The target was thioredoxin-dependent peroxiredoxin.

Target sequence: MPDTLTETGQTAPDFTLPRDDGAPVTLSAQRPAPVVLYFYPKDDTSGCTKEAIAFSGLLAEFEAAGARVFGISKDSLAKHGKFRSKHELSVPLLSDEDGDVCERYGVWVEKSMYGKRFMGIERATVLIDGTGRIARIWRKVKVPGHAEEVLEAVRAL

Starting nanobody (VHH), numbered sequentially along the chain: EVQLVESGGGLVQPGGSLTLSCAASGFTIDGYNMAWYRQAPGKKRELVAGIDDEGSELYMDSVKGRFTISRDNAKNSVYLQMNSLRAEDTAVYYCATPDPSIPGATPKEEELLWGQGTLVTVSS

Computed backbone of the complex, before any changes:
Amino acid sequence: MPDTLTETGQTAPDFTLPRDDGAPVTLSAQRPAPVVLYFYPKDDTSGCTKEAIAFSGLLAEFEAAGARVFGISKDSLAKHGKFRSKHELSVPLLSDEDGDVCERYGVWVEKSMYGKRFMGIERATVLIDGTGRIARIWRKVKVPGHAEEVLEAVRAL
Amino acid sequence: EVQLVESGGGLVQPGGSLTLSCAASGFTIDGYNMAWYRQAPGKKRELVAGIDDEGSELYMDSVKGRFTISRDNAKNSVYLQMNSLRAEDTAVYYCATPDPSIPGATPKEEELLWGQGTLVTVSS
């Protein structure tokens, strides 16, 4: 049977998730626009804040290229709203607190620290083309320069 | 010289709240997994909470839902918000991280950089 986990070339798993500053977002309703999904561990941490600011700073350029950008974490909508207000973010943020989207995209992974295992989000980005197929996946993302690299990939679609 | 300095401990009634702070100097905490440990009288030092360099949080079952760990890399500090405190939370609280002066330091206790500790007493 085909593997339903995310792989380049396959149709991206569809979902509907609540958004902190608007109506819920359904992935398939975005077609034919390309979609950038960036998964991040936790609102209002250093790396996650830098990433959200970087995507927000380029949002107009993503939109000019015809793409939609969404950040996804397991934080609540209330936490997303506070995060947005604190840092004046423009990138839409989706809550997977009550969902399984991070799991279905293969980014809900086992981590360890101080001898204890726990589950958390691997920083990752998925570019979905206008037909709903996964065009590119970045795993274990390092934040500096990343949003610019993703914009380049959108433009090359 | 690398150093961690805890503050914010004190005497508090059951059900009360305290915020502990841990200020780092001699290194930047950006890139480090940070932890709070505690040691009650006559007990072994135990992990309470951890936060990795990407903000993922780990809590021991005894404090989950009551304590919140956070980091502020701009202030080079880590915090522990303690709510709904119980007598069993009485302990010296220590901030810790793999020692930046040890190449390849692991989270083994003998390779951790420790602060001096801050005493939290939960008592009527």
């Amino acid at each position: 049977m085909p593997d339903t986990l995310t792989e380049t070339g396959q149709t991206a798993p569809d979902f509907t998730l609540p958004r902190d500053d608007g109506a819920p977002v359904t992935l398939s309703a975005q077609r034919p626009a390309p979609v950038v999904l960036y998964f991040y561990p936790k609102d209002d941490t250093s790396g996650c804040t830098k990433e959200a600011i970087a995507f927000s700073g380029l949002l107009a350029e993503f939109e000019a290229a015809g793409a939609r950008v969404f950040g996804i974490s397991k934080d609540s909508l209330a936490k997303h709203g506070k995060f947005r207000s604190k840092h004046e973010l423009s990138v839409p943020l989706l809550s997977d607190e009550d969902g399984d989207v991070c799991e279905r995209y293969g980014v809900w992974v086992e981590k360890s620290m101080y001898g204890k295992r726990f589950m958390g989000i691997e920083r990752a980005t998925v570019l979905i083309d206008g037909t709903g197929r996964i065009a590119r996946i970045w795993r274990k993302v390092k934040v500096p320069g990343h949003a610019e690299e993703v914009l380049e990939a959108v433009r090359a679609l | 010289e690398v150093q961690l300095v805890e503050s914010g401990g004190g005497l508090v009634q059951p059900g009360g709240s305290l915020t502990l702070s841990c200020a780092a100097s001699g290194f930047t905490i950006d890139g480090y997994n940070m932890a709070w440990y505690r040691q009650a009288p006559g007990k072994k030092r135990e992990l309470v909470a951890g936060i990795d360099d990407e903000g993922s949080e780990l809590y021991m079952d005894s404090v989950k839902g009551r304590f919140t760990i956070s980091r502020d890399n701009a202030k080079n500090s880590v915090y522990l918000q303690m709510n709904s405190l119980r007598a069993e939370d009485t302990a010296v609280y220590y901030c810790a991280t793999p020692d930046p002066s040890i190449p390849g330091a692991t989270p083994k206790e003998e390779e951790l950089l420790w602060g001096q500790g801050t005493l939290v007493t939960v008592s009527s």

All structures and binding outcomes described here were predicted by computation, not measured.

## Variant 1: S56Y

The mutation S56Y replaced a serine in the binder's CDR2 that hydrogen-bonded to target K111 and rested against target F118. This variant was predicted to bind more strongly than the starting design and became the current lead.

The tyrosine contacted target P41, K42, K111, F118 and G120, and hydrogen-bonded to the backbone of P41 and I121. Its ring probably filled space that serine left empty while carrying the hydroxyl to new partners. This apparently outweighed the loss of salt bridges from binder D52 and E57 and a backbone hydrogen bond from binder E54.

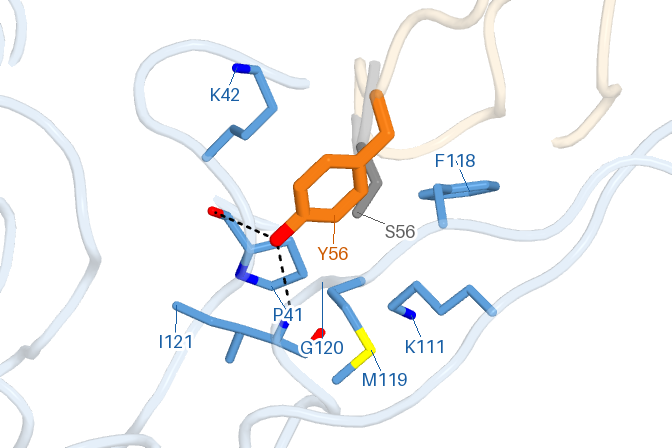
S56Y is shown with the old side chain in gray, the new one in orange, and target residues including P41, K111, F118 and I121 in blue. Each close-up shows one of several predicted models, with close polar atoms joined by dashes; the description keeps to bonds found in a majority of the models.

## Variant 2: N33W

Binder N33, in CDR1, lay against target Y114 and formed a backbone hydrogen bond to it. Were the binder to take on N33W, the predicted result would be a large loss of binding. No reliable arrangement of the complex emerged, so crowding by the bulky indole was only a possible explanation.

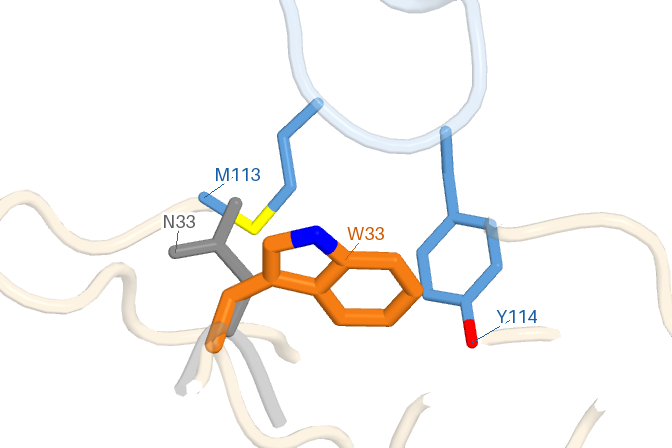
N33W is shown beside target M113 and Y114.

## Variant 3: N33D

N33D put a carboxylate at the same contact with target Y114. In the modelled complex, this variant bound about as favorably as the current lead, and the mutation was not kept. Aspartate preserved both interactions with Y114 and also touched target M113. Size therefore seemed to matter more here than charge.

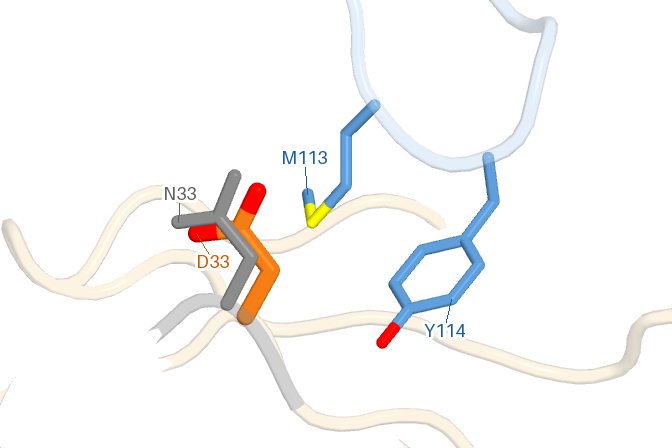
N33D is shown beside target M113 and Y114.

## Variant 4: L58D

L58D replaced a CDR2 leucine nestled against target M113, K116 and F118. The prediction was severely impaired binding.

Aspartate formed a salt bridge with target K116 but gave up M113 and F118. Binder D52 also lost contact with target M113, and binder D30 lost its bonds to target S46 and K50. The new charge pair was apparently a poor substitute for covering nonpolar surface.

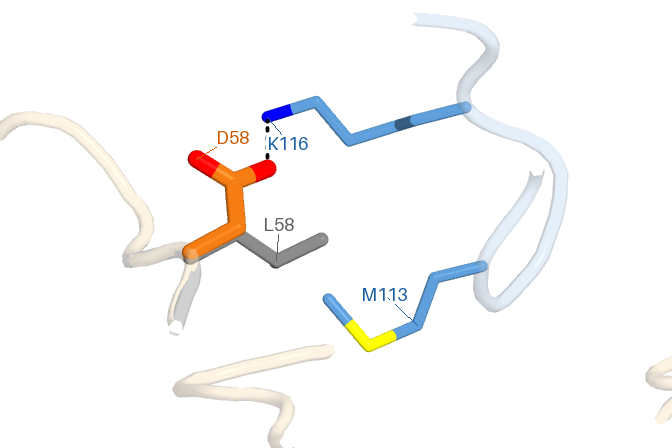
L58D is shown near target M113 and K116, with the old binder superimposed on the new pose.

## Variant 5: N33W, G50A and I51M

N33W, at the contact with target Y114, was combined with G50A and I51M, at CDR2 positions that only grazed target M113. With these installed, the nanobody was predicted to be a far inferior binder and could not be placed reliably on the target. N33W alone had done the same, so little could be learned about its companions.

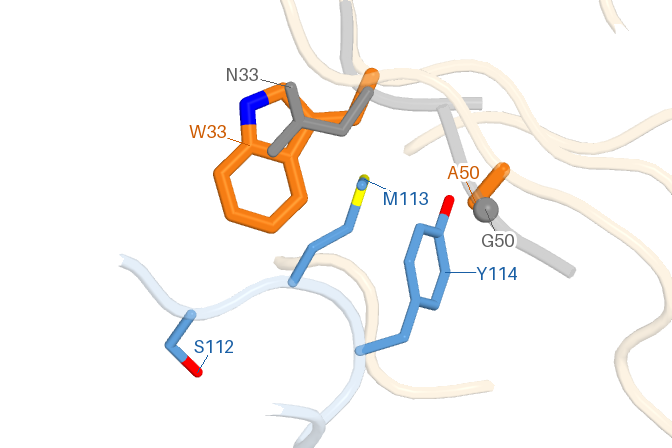
N33W and G50A are shown with target S112, M113 and Y114.

## Variant 6: Y56S, P107E and E110D

Y56S removed the tyrosine lying against target P41 and F118. In CDR3, P107E replaced a proline touching target Y114, and E110D altered a residue with no stable target contact. Given these mutations, the variant was expected to fall short of the current lead in binding.

Binder E107 contacted target M113 and Y114 and hydrogen-bonded to the latter's backbone, while binder D110 remained unengaged. The serine reached only target K111 and F118. In light of variant 1, losing the tyrosine was the likeliest cost.

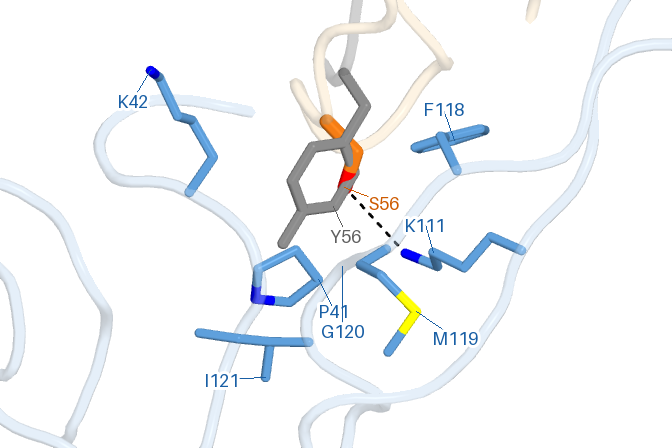
Y56S is shown among target residues including P41, K111, F118 and I121.

## Variant 7: L112W

L112W enlarged a CDR3 residue that only brushed target Y114. On evaluation, this variant was predicted to bind more weakly than the current lead.

Tryptophan packed against Y114, and binder M34 gained a backbone hydrogen bond to it. However, binder Y37 and P107 lost their contacts with that tyrosine, and binder D30 lost its salt bridge to target K50. The large ring seemed to make its contact at the expense of existing ones.

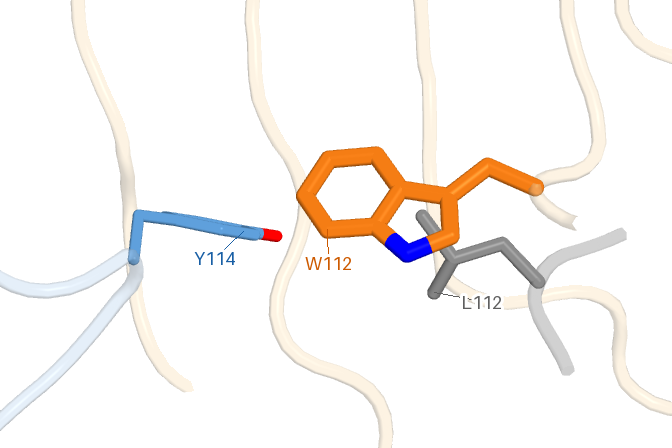
L112W is shown beside target Y114.

## Variant 8: P98M

Binder P98, also in CDR3, made only glancing contact with target Y114. Introducing P98M gave essentially no change in predicted binding, and proline was retained. Methionine stayed just as peripheral. Binder L112 gained contact with Y114 as binder Y37 lost it, possibly an even exchange.

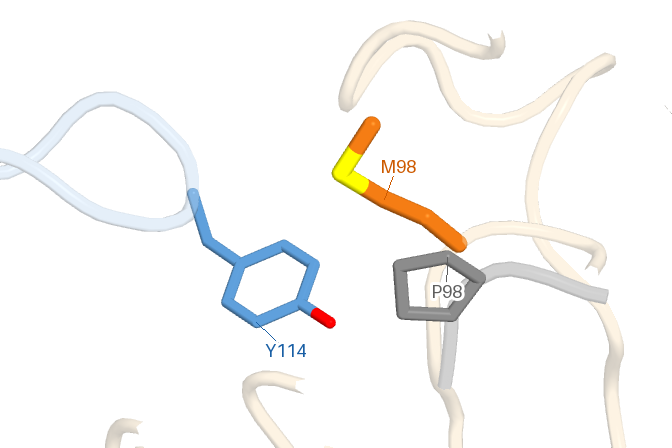
P98M is shown beside target Y114.

## Variant 9: G50R

G50R placed a long, charged side chain at the CDR2 glycine that skimmed target M113. In the modelled complex, this variant bound far less favorably than the current lead. Its placement was too uncertain to interpret, although there may simply have been no room for arginine.

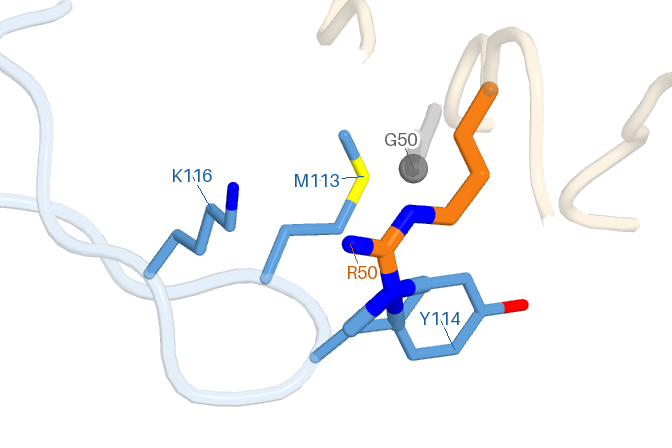
G50R is shown with target M113, Y114 and K116.

## Variant 10: E54Y

E54Y replaced a CDR2 glutamate that touched target P41 and formed salt bridges with target K111 and R123. The model indicated greatly impaired binding.

Tyrosine lay against P41 and R123 and made a backbone hydrogen bond to target T45, but both salt bridges disappeared. Elsewhere, binder E57 gained a salt bridge, while binder D30 and Y56 lost contacts. This basic patch of the target probably needed a negative partner.

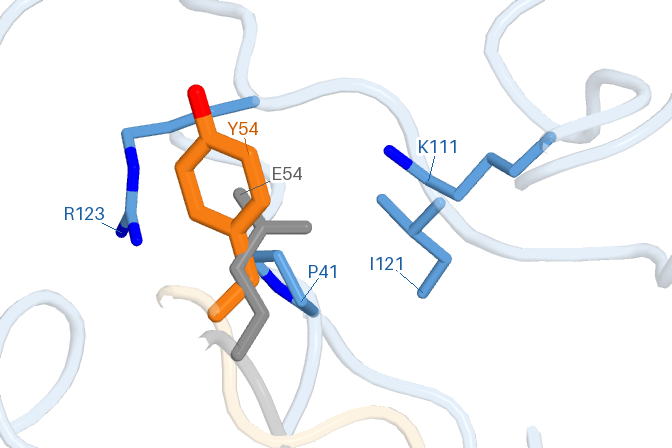
E54Y is shown with target P41, K111, I121 and R123.

## Variant 11: N33S, E54K and L58K

N33S shortened the residue against target Y114, E54K reversed the charge facing target K111 and R123, and L58K replaced the leucine on target M113, K116 and F118. With all three installed, the nanobody was predicted to be a much poorer binder.

No dependable structure of the complex resulted. Both new lysines could have been repelled by the target's positive charges, but no single mutation could be blamed.

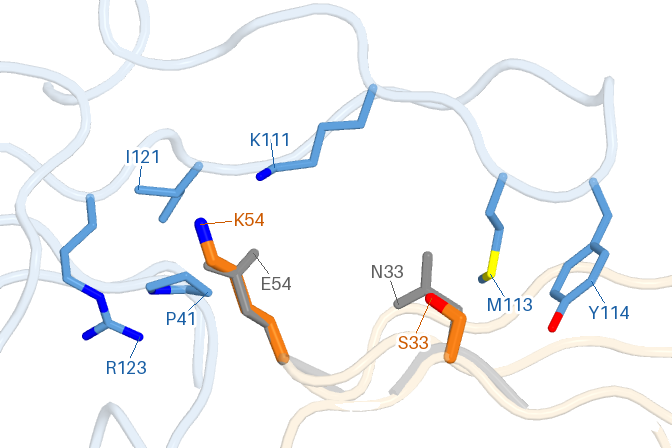
E54K and N33S are shown near target K111, M113, Y114 and R123, with the variant superimposed on the earlier design's pose.

## Variant 12: E54D, Y56S and P107E

E54D shortened the acid paired with target K111 and R123, Y56S removed the ring against target P41 and F118, and P107E replaced the proline on target Y114. Given this combination, the variant was expected to bind less well than the current lead.

Binder D54 kept the salt bridge to R123 but not K111, and binder S56 and E107 behaved as in variant 6. Regained salt bridges from binder D52 and E57 apparently could not make up for the missing tyrosine.

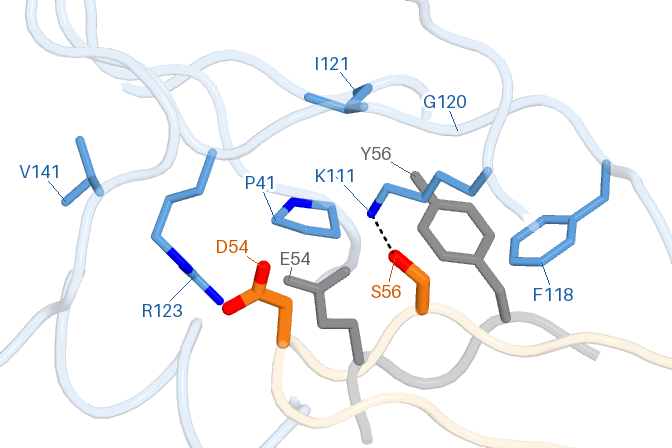
Y56S and E54D are shown among target residues including P41, K111, F118 and R123.

## Variant 13: P107E

P107E was evaluated alone, replacing the CDR3 proline against target Y114 while binder Y56 stayed in place. This variant was predicted to bind more strongly and became the current lead.

Glutamate kept the contact with Y114, reached target M113 and hydrogen-bonded to the Y114 backbone. Its longer reach and polar tip probably explained the gain. The losses in variants 6 and 12 thus seemed to have masked a useful mutation.

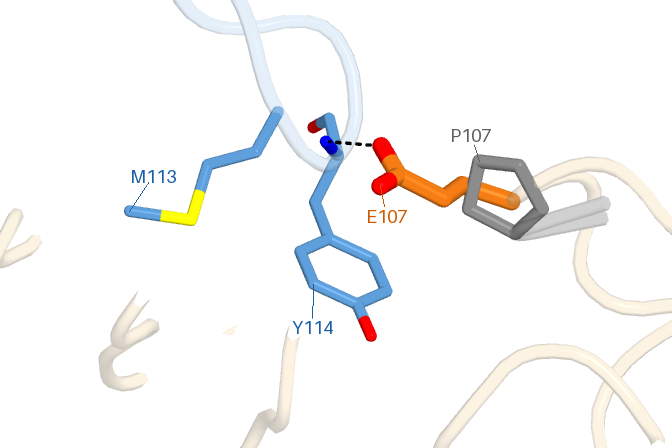
P107E is shown beside target M113 and Y114.

## Variant 14: A35L, A96K and E107G

A35L enlarged a CDR1 alanine packed against target Y114, and A96K replaced a CDR3 alanine that scarcely reached it. E107G removed the side chain engaging target M113 and Y114. Were the binder to take on all three, a large loss of binding would be expected.

Leucine touched M113 and Y114, but neither lysine nor glycine held a target contact, and binder N33 lost its hold on Y114. Removing the glutamate and crowding the site may both have contributed.

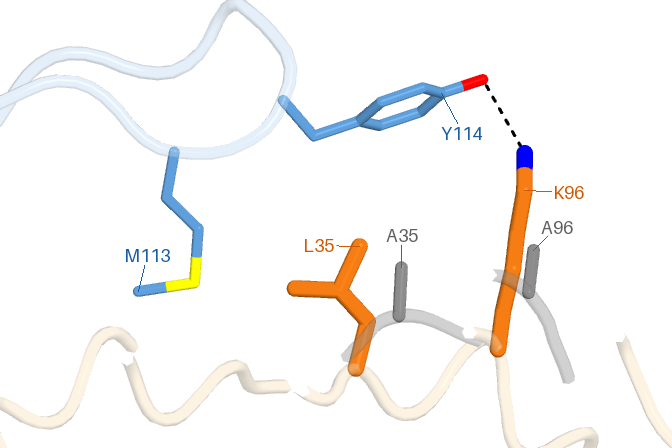
A35L and A96K are shown with target M113 and Y114.

## Variant 15: D52S, E54D and E109D

D52S changed a CDR2 residue resting on target M113. E54D shortened the glutamate that, in the current lead, touched target P41 and paired with target K111. E109D altered a CDR3 residue without a lasting target contact. In the modelled complex, this variant bound more favorably than the current lead and replaced it.

Binder S52 and D54 kept their predecessors' contacts, D109 remained unengaged, and binder Y56 no longer touched target K111. The contacts did not explain the gain, and none of the three mutations was tested alone.

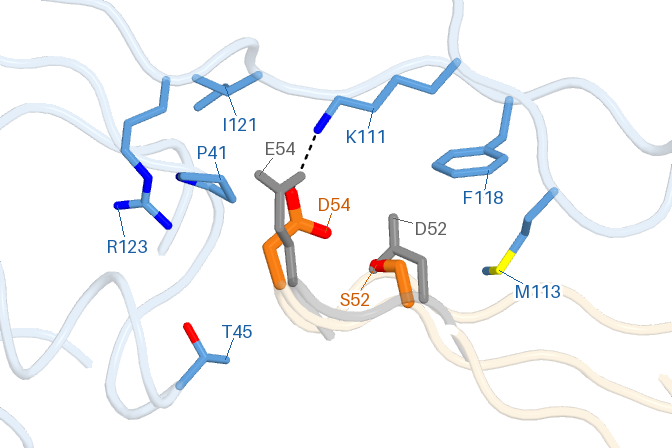
E54D and D52S are shown among target residues including P41, K111 and M113.

## The resulting design

Variant 15 was the best design overall. It carried D52S, E54D, S56Y, P107E and E109D, and was predicted to bind far better than the starting nanobody, through a confidently modelled interface.

Final sequence: EVQLVESGGGLVQPGGSLTLSCAASGFTIDGYNMAWYRQAPGKKRELVAGISDDGYELYMDSVKGRFTISRDNAKNSVYLQMNSLRAEDTAVYYCATPDPSIPGATEKDEELLWGQGTLVTVSS

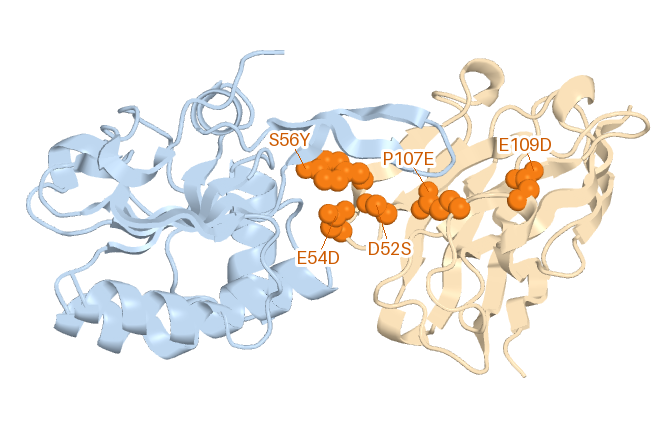
The whole final complex is shown with the target in pale blue, the binder in pale orange, and side chains that differ from the start as orange spheres.

The predictions favored a binder that surrounded target Y114 without crowding it, using N33, A35, Y37, L47, E107 and L112. Binder position 33 accepted asparagine or aspartate, and position 107 did better with a glutamate able to reach the target's backbone.

In CDR2, they favored tyrosine at 56 to pack against target P41 and F118 and bond to nearby backbone, an acid at 54 to face target K111, and a nonpolar leucine at 58 to cover target M113 and F118. Binder D30, though never varied, added polar links to target S46 and K50.

The changes to avoid, by these predictions, were very bulky side chains at binder positions 33, 50 and 112, loss of the acid at 54 or the ring at 56, and a charge in place of the leucine at 58.